Student: The target is an FkbM family methyltransferase from Sulfolobus islandicus, possibly just one domain of it, with this sequence: MIFTYGKTRIEVPPGYEFVYYATFIAGEWDFLKVRKSDMVLDAGAFIGDFTVKVAKKAKEVVAVEPLPWAFQLLKKNVEMNELKNVVLVNKALYDVDGVKVKISDEGTASKIGIEVETTTVESLGKFSVVKMDIEGAEGKLFERREWLSYVKQKSYTVKRT

The starting design is a 91-residue minibinder: SAREALRRIARRMLERGEVPDPRRIRRRAESFKSIDEIIEFLREVARILREIREEILRIGSDEEDVRDYREVVREFLEVVKVLFRVYREKQ

The two are predicted to dock like this:
Amino acid sequence: MIFTYGKTRIEVPPGYEFVYYATFIAGEWDFLKVRKSDMVLDAGAFIGDFTVKVAKKAKEVVAVEPLPWAFQLLKKNVEMNELKNVVLVNKALYDVDGVKVKISDEGTASKIGIEVETTTVESLGKFSVVKMDIEGAEGKLFERREWLSYVKQKSYTVKRT
Amino acid sequence: SAREALRRIARRMLERGEVPDPRRIRRRAESFKSIDEIIEFLREVARILREIREEILRIGSDEEDVRDYREVVREFLEVVKVLFRVYREKQ
């Protein structure tokens, strides 16, 4: 199903309509105030809802999504909105670059699942705004202080266990 | 404070009979005729969530308060997922 919010369009698969609601209607990530000078990291971009919402306001968006089917929709949504300042990365954001990890078909760490390659924040660039929704890898990333020195705004999920 | 705002959300949900109960959500979902009706039904909750965000920004909250707010939003979104899923299964 394709939703329209202003001039932005997003294709959402059946059963995922809540993604449109959360990002566009409820404003889940609206604490992040993106400006034209901002280099944005969308870590755990999923189908690209946050990316397509903010890309026209940003200098550049680097969107990272490990899950292949979600990444295909992310790519489609970026293309459908004719966005030219988005870098798409089909890898898992982690504290070590270039290794293989297994994730579930919902994008969480798993002993059973698909194998994806990792990348680090440092390998992707220097970012002033960081949205992070990557299922518990965040703690190790925040131990590495250098990339944080460029960050002016960040928002992330907390892993419960 | 973020805690006061969270209590306001919980109180309004209770007053509207929107306690997060899968059986109540399923019964409510059966009455909707379109995705747009579901989104419109949920706009009042979205308005409340936006009010809480603005209050957190106004009091100069830290990363912990923002994280707490986002956790509440995520718990609510699990209820919303069920609502859309039940609607789709009915179609």

Where do they meet?

Tutor: Binder helices 3 and 4 lie across a largely nonpolar target surface that includes F3, F18, Y20, Y21, I25, A26 and F31. Charged target residues border it, among them E17, E28, D30, D133, K154 and R160. All structures and effects here are computed, with none measured experimentally.

Student: What happens with L42->V/R74->T?

Tutor: The pair is predicted to destabilize the complex greatly, leaving no reliable pose. In the starting design, L42 on helix 3 packs against target Y21 and hydrogen-bonds to it through the backbone, while R74 on helix 4 forms salt bridges with target E28 and D133. Valine is shorter and threonine is uncharged, so either could be responsible.

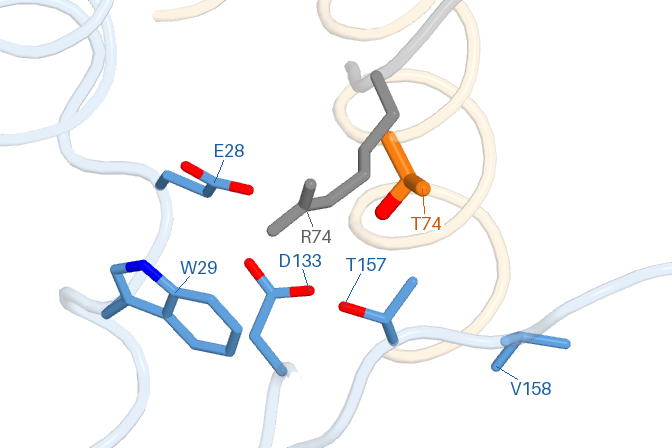
R74->T near target E28 and D133, with the old side chain gray, the new one orange and target residues blue. Dashes in these pictures mark polar contacts in a single prediction; the description keeps to bonds found in a majority of the models.

Student: How does I35->V/R53->L fare?

Tutor: Predicted binding is sharply reduced, and the binder's placement becomes uncertain. On helix 3, I35 touches target M1, F3 and E17, while R53 rests on target D30 and F31 and hydrogen-bonds to the G27 backbone. Valine trims the nonpolar surface, and leucine's side chain cannot donate that bond. Their effects cannot be separated.

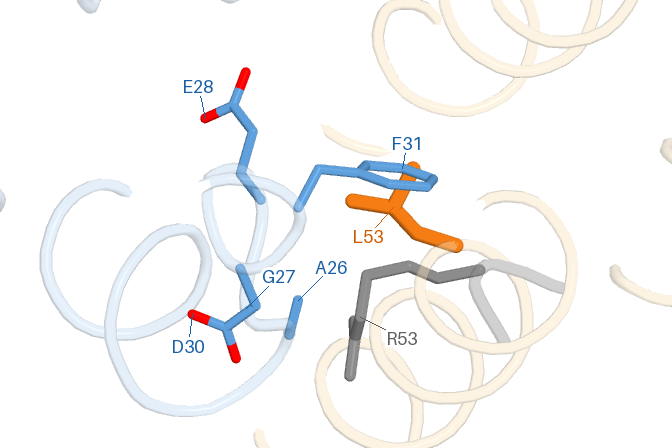
R53->L beside target G27, D30 and F31.

Student: And D36->E/I39->L?

Tutor: Predicted binding is essentially unchanged, so the starting design remains the current lead. Both positions are on helix 3. Neither acid at 36 contacts the target steadily, and leucine gives up I39's packing on target F3 and Y20. New hydrogen bonds from binder R53 to the target A26 backbone and from R74 to target T157 may compensate.

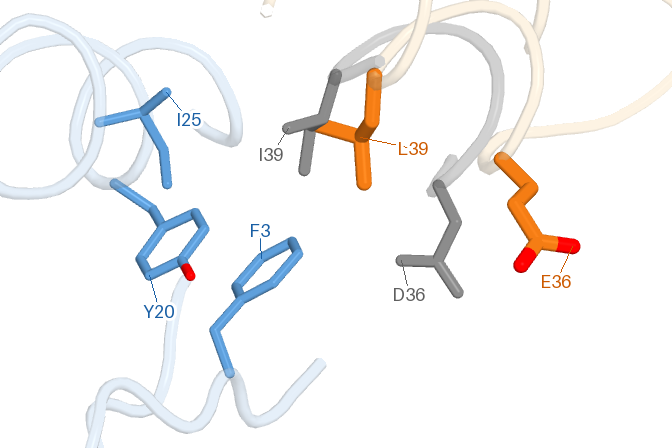
D36->E/I39->L with target F3, Y20 and I25.

Student: What about R50->H/F84->E?

Tutor: That gives a large predicted loss, with no dependable model of the complex. R50 on helix 3 hydrogen-bonds to the backbone of target F24 and I25 and pairs with D30. F84 on helix 4 lies against target E17 and F18. Histidine lacks arginine's reach, and glutamate would put an acid near an acid. Both are plausible causes.

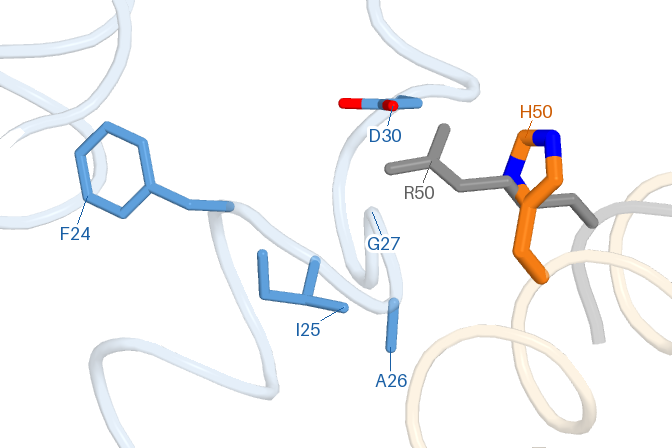
R50->H near target F24, I25 and D30.

Student: What does A46->L/L57->A do?

Tutor: It is predicted to diminish binding severely, and no convincing pose emerges. On helix 3, A46 nestles against target Y21, I25 and A26, while L57 covers target F31. Leucine may crowd the first site, alanine may leave the second uncovered, or both.

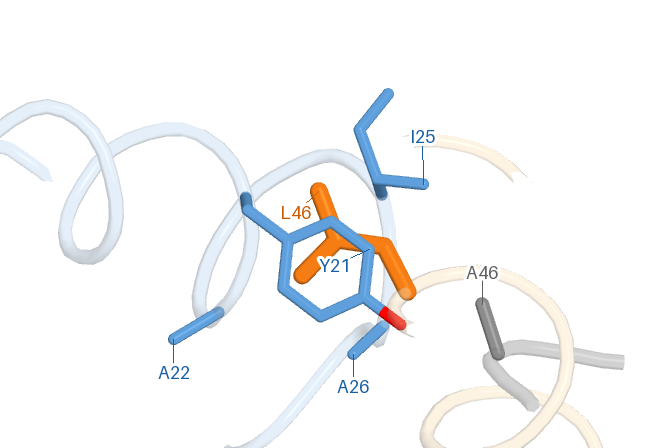
A46->L among target Y21, I25 and A26.

Student: How about I39->W?

Tutor: This substitution is predicted to boost binding greatly, and the variant becomes the current lead. Isoleucine touches target F3 and Y20, whereas tryptophan keeps those and also reaches E17 and Y21. Its broad ring probably fills this aromatic corner better than isoleucine or leucine can. Binder R53 also gains a hydrogen bond to the target A26 backbone, and the improvement comes despite binder I35 losing its contacts.

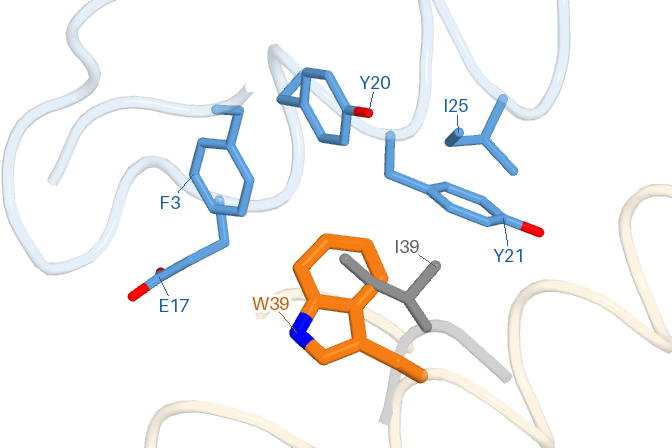
I39->W with target F3, E17, Y20 and Y21.

Student: With W39 in place, what does Y69->F do?

Tutor: Predicted binding stays about level, and the substitution is not kept. Y69 on helix 4 packs on target F31 and hydrogen-bonds to the A26 backbone. Phenylalanine keeps the packing but loses the bond, while binder R50 and R53 gain bonds to the target backbone at I25 and G27, respectively. The hydroxyl therefore seems dispensable.

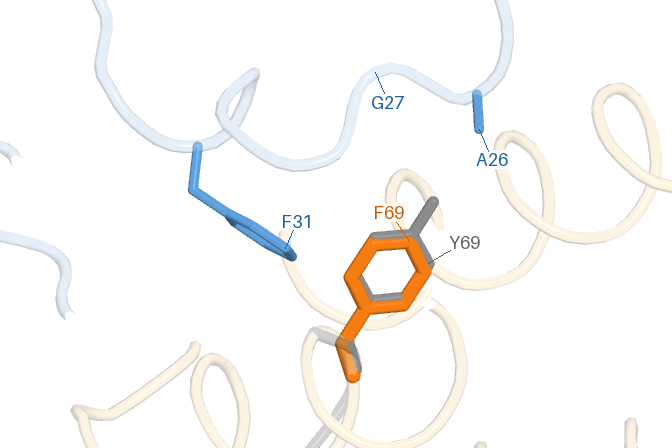
Y69->F beside target A26 and F31.

Student: What is the result of L42->I/R70->E?

Tutor: A large predicted loss, with no trustworthy binding arrangement. R70 on helix 4 pairs with target E28, packs on W29, and hydrogen-bonds to T157 and the Y156 backbone. Glutamate would turn the attraction to E28 into repulsion. However, isoleucine also changes the shape facing target Y21 and, like valine earlier, branches close to the backbone, so the charge reversal cannot take all the blame.

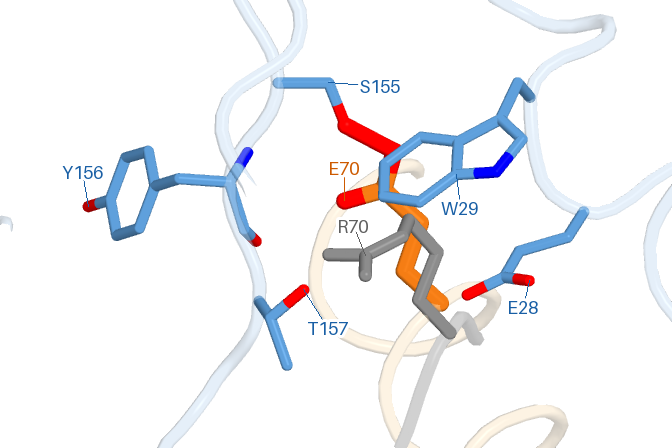
R70->E near target E28, W29, Y156 and T157.

Student: And E75->M?

Tutor: Predicted binding barely moves, and the current lead stands. E75 on helix 4 touches target R160 and forms a salt bridge with it, whereas methionine makes no lasting target contact. That bridge apparently contributes little, perhaps because water competes for charges at the edge of an interface.

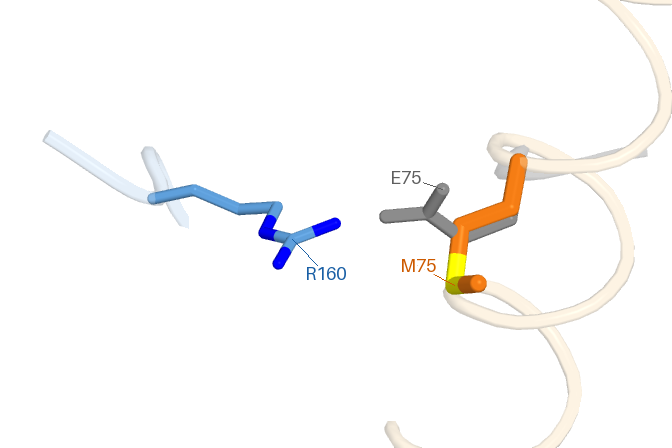
E75->M beside target R160.

Student: What follows from F84->R?

Tutor: It is predicted to destabilize the complex drastically, leaving the pose unresolved. In the current lead, F84 packs on target E17. Arginine might seem a natural partner for that acid, yet this single substitution suggests that the ring matters more than a possible charge pair. It may provide flat, nonpolar packing or support the binder's own fold.

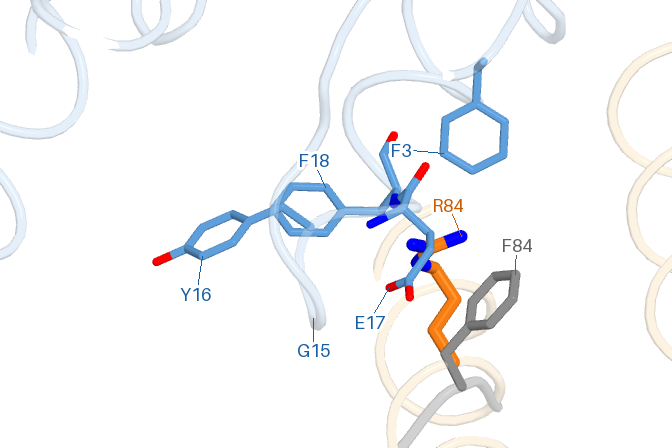
F84->R near target E17 and F18.

Student: How does R53->N/V80->L turn out?

Tutor: Predicted binding falls steeply, and the binder has no well-defined position. In the current lead, R53 hydrogen-bonds to the target A26 backbone, packs on D30 and F31, and forms a salt bridge with D30. V80 on helix 4 fits against target F18 and Y21. Asparagine is short and neutral, and leucine may be too bulky, but neither is tested alone.

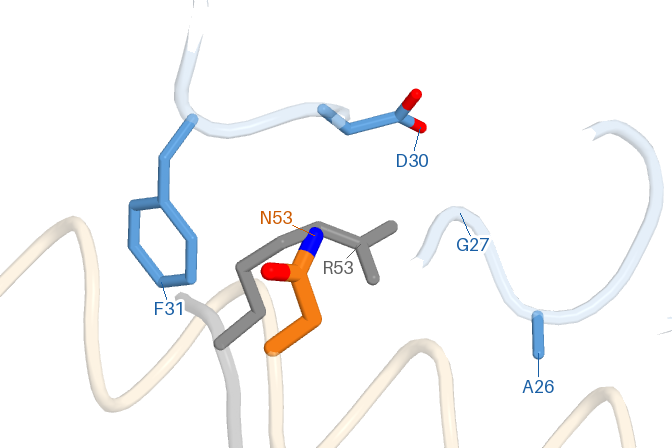
R53->N with target A26, D30 and F31.

Student: What about A46->K/F84->I?

Tutor: These are predicted to diminish binding heavily, with no credible pose. Lysine would bring a long, charged chain to where A46 meets target Y21 and I25. Isoleucine keeps position 84 nonpolar but removes the ring lying against target E17. Crowding at 46 and loss of the ring both fit the earlier variants, though this pair cannot distinguish them.

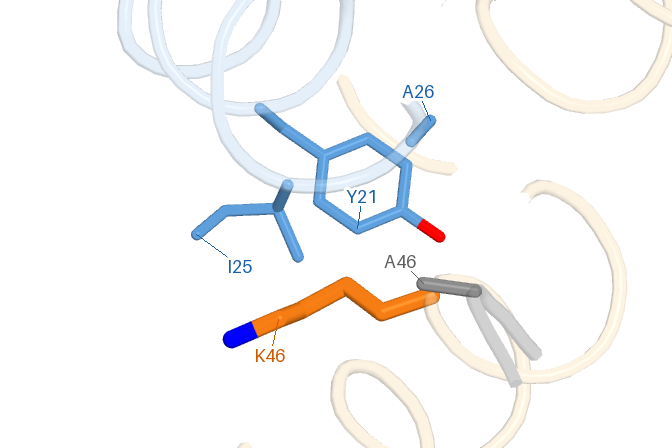
A46->K near target Y21, I25 and A26.

Student: And F76->Y?

Tutor: Predicted binding is reduced, clearly though not drastically. F76 on helix 4 packs on target Y21, and tyrosine loses that contact. The added hydroxyl may be hard to accommodate in nonpolar surroundings, displacing the ring. Binder R50 gains a salt bridge to target D30 and hydrogen bonds to the F24 and I25 backbone, which apparently do not make up for it.

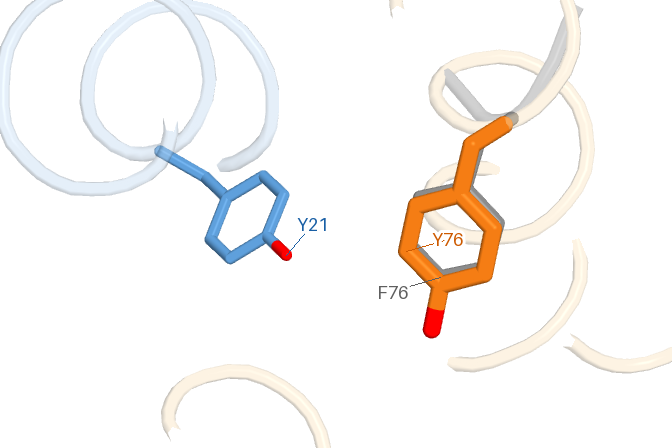
F76->Y beside target Y21.

Student: What does R11->E/R43->Y give?

Tutor: A clear predicted gain, making this variant the current lead. R43 on helix 3 only grazes target Y21 and I25, while tyrosine packs against I25, plausibly because a ring suits that nonpolar side chain. Position 11 on helix 1 has no steady target contact with either residue. Y43 is thus the likelier contributor, though it is not tested alone. Meanwhile, binder R53 loses its contacts with target D30, and L77 loses touch with target Y21.

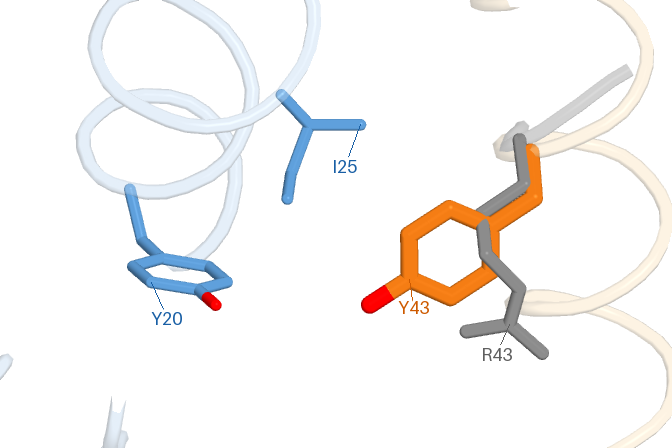
R43->Y with target Y20 and I25.

Student: On that background, what does L77->A do?

Tutor: Predicted binding is much the same, so L77 stays. On helix 4, leucine touches target F18 and A22, while alanine retains only F18. Binder V73 picks up A22, perhaps compensating, and R74 gains a hydrogen bond to target T157. The contact of binder W39 with target Y21 and the bridge from binder E63 to target K154 both disappear, with no evident net cost.

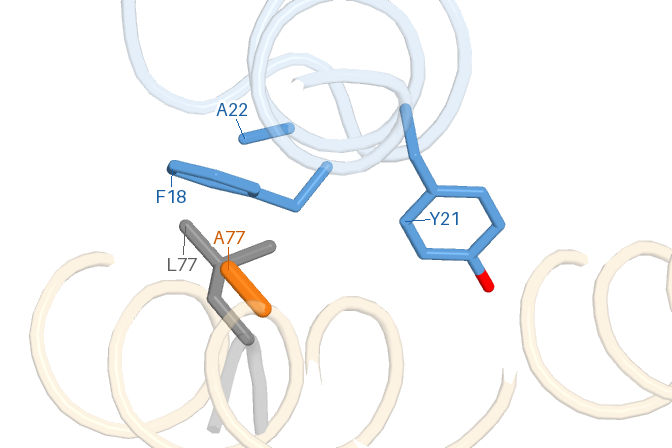
L77->A near target F18, Y21 and A22.

Student: Which design comes out best overall?

Tutor: The one carrying R11->E/I39->W/R43->Y, with a large predicted gain over the start and a confidently modelled interface: SAREALRRIAERMLERGEVPDPRRIRRRAESFKSIDEIWEFLYEVARILREIREEILRIGSDEEDVRDYREVVREFLEVVKVLFRVYREKQ

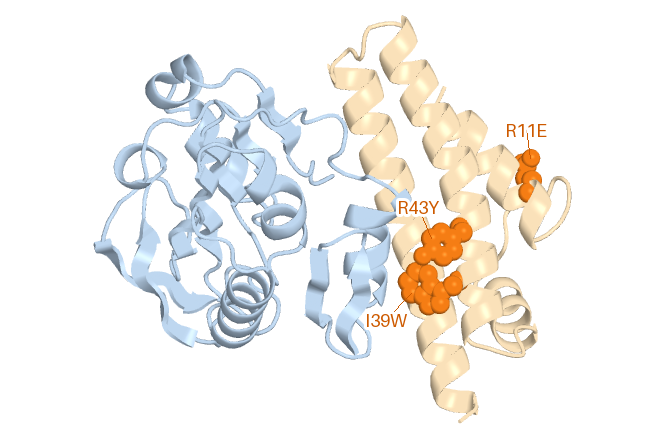
The final complex, with the target pale blue, the binder pale orange and side chains that differ from the start as orange spheres.

Student: So what does this target want from a binder?

Tutor: The predictions favor aromatic packing along its nonpolar surface. Single substitutions give the firmest evidence: tryptophan at binder position 39 against target F3, Y20 and Y21, phenylalanine over tyrosine at 76 against Y21, and phenylalanine over arginine at 84 against E17. Tyrosine at 43, against target I25, is probably favorable too.

Paired substitutions more tentatively favor keeping binder A46 small, L42 and V80 fitted against target Y21, and L57 over target F31. They also support arginine at 53 for the target backbone near A26, and at 70 and 74 for the acidic patch formed by target E28 and D133. The hydroxyl at binder 69, the charge at 75 and the bulk at 77 look negotiable. The changes to avoid, on these predictions, are an added hydroxyl at 76, a charge in place of the ring at 84 and, less certainly, bulk at 46 or 80 and the loss of those arginines.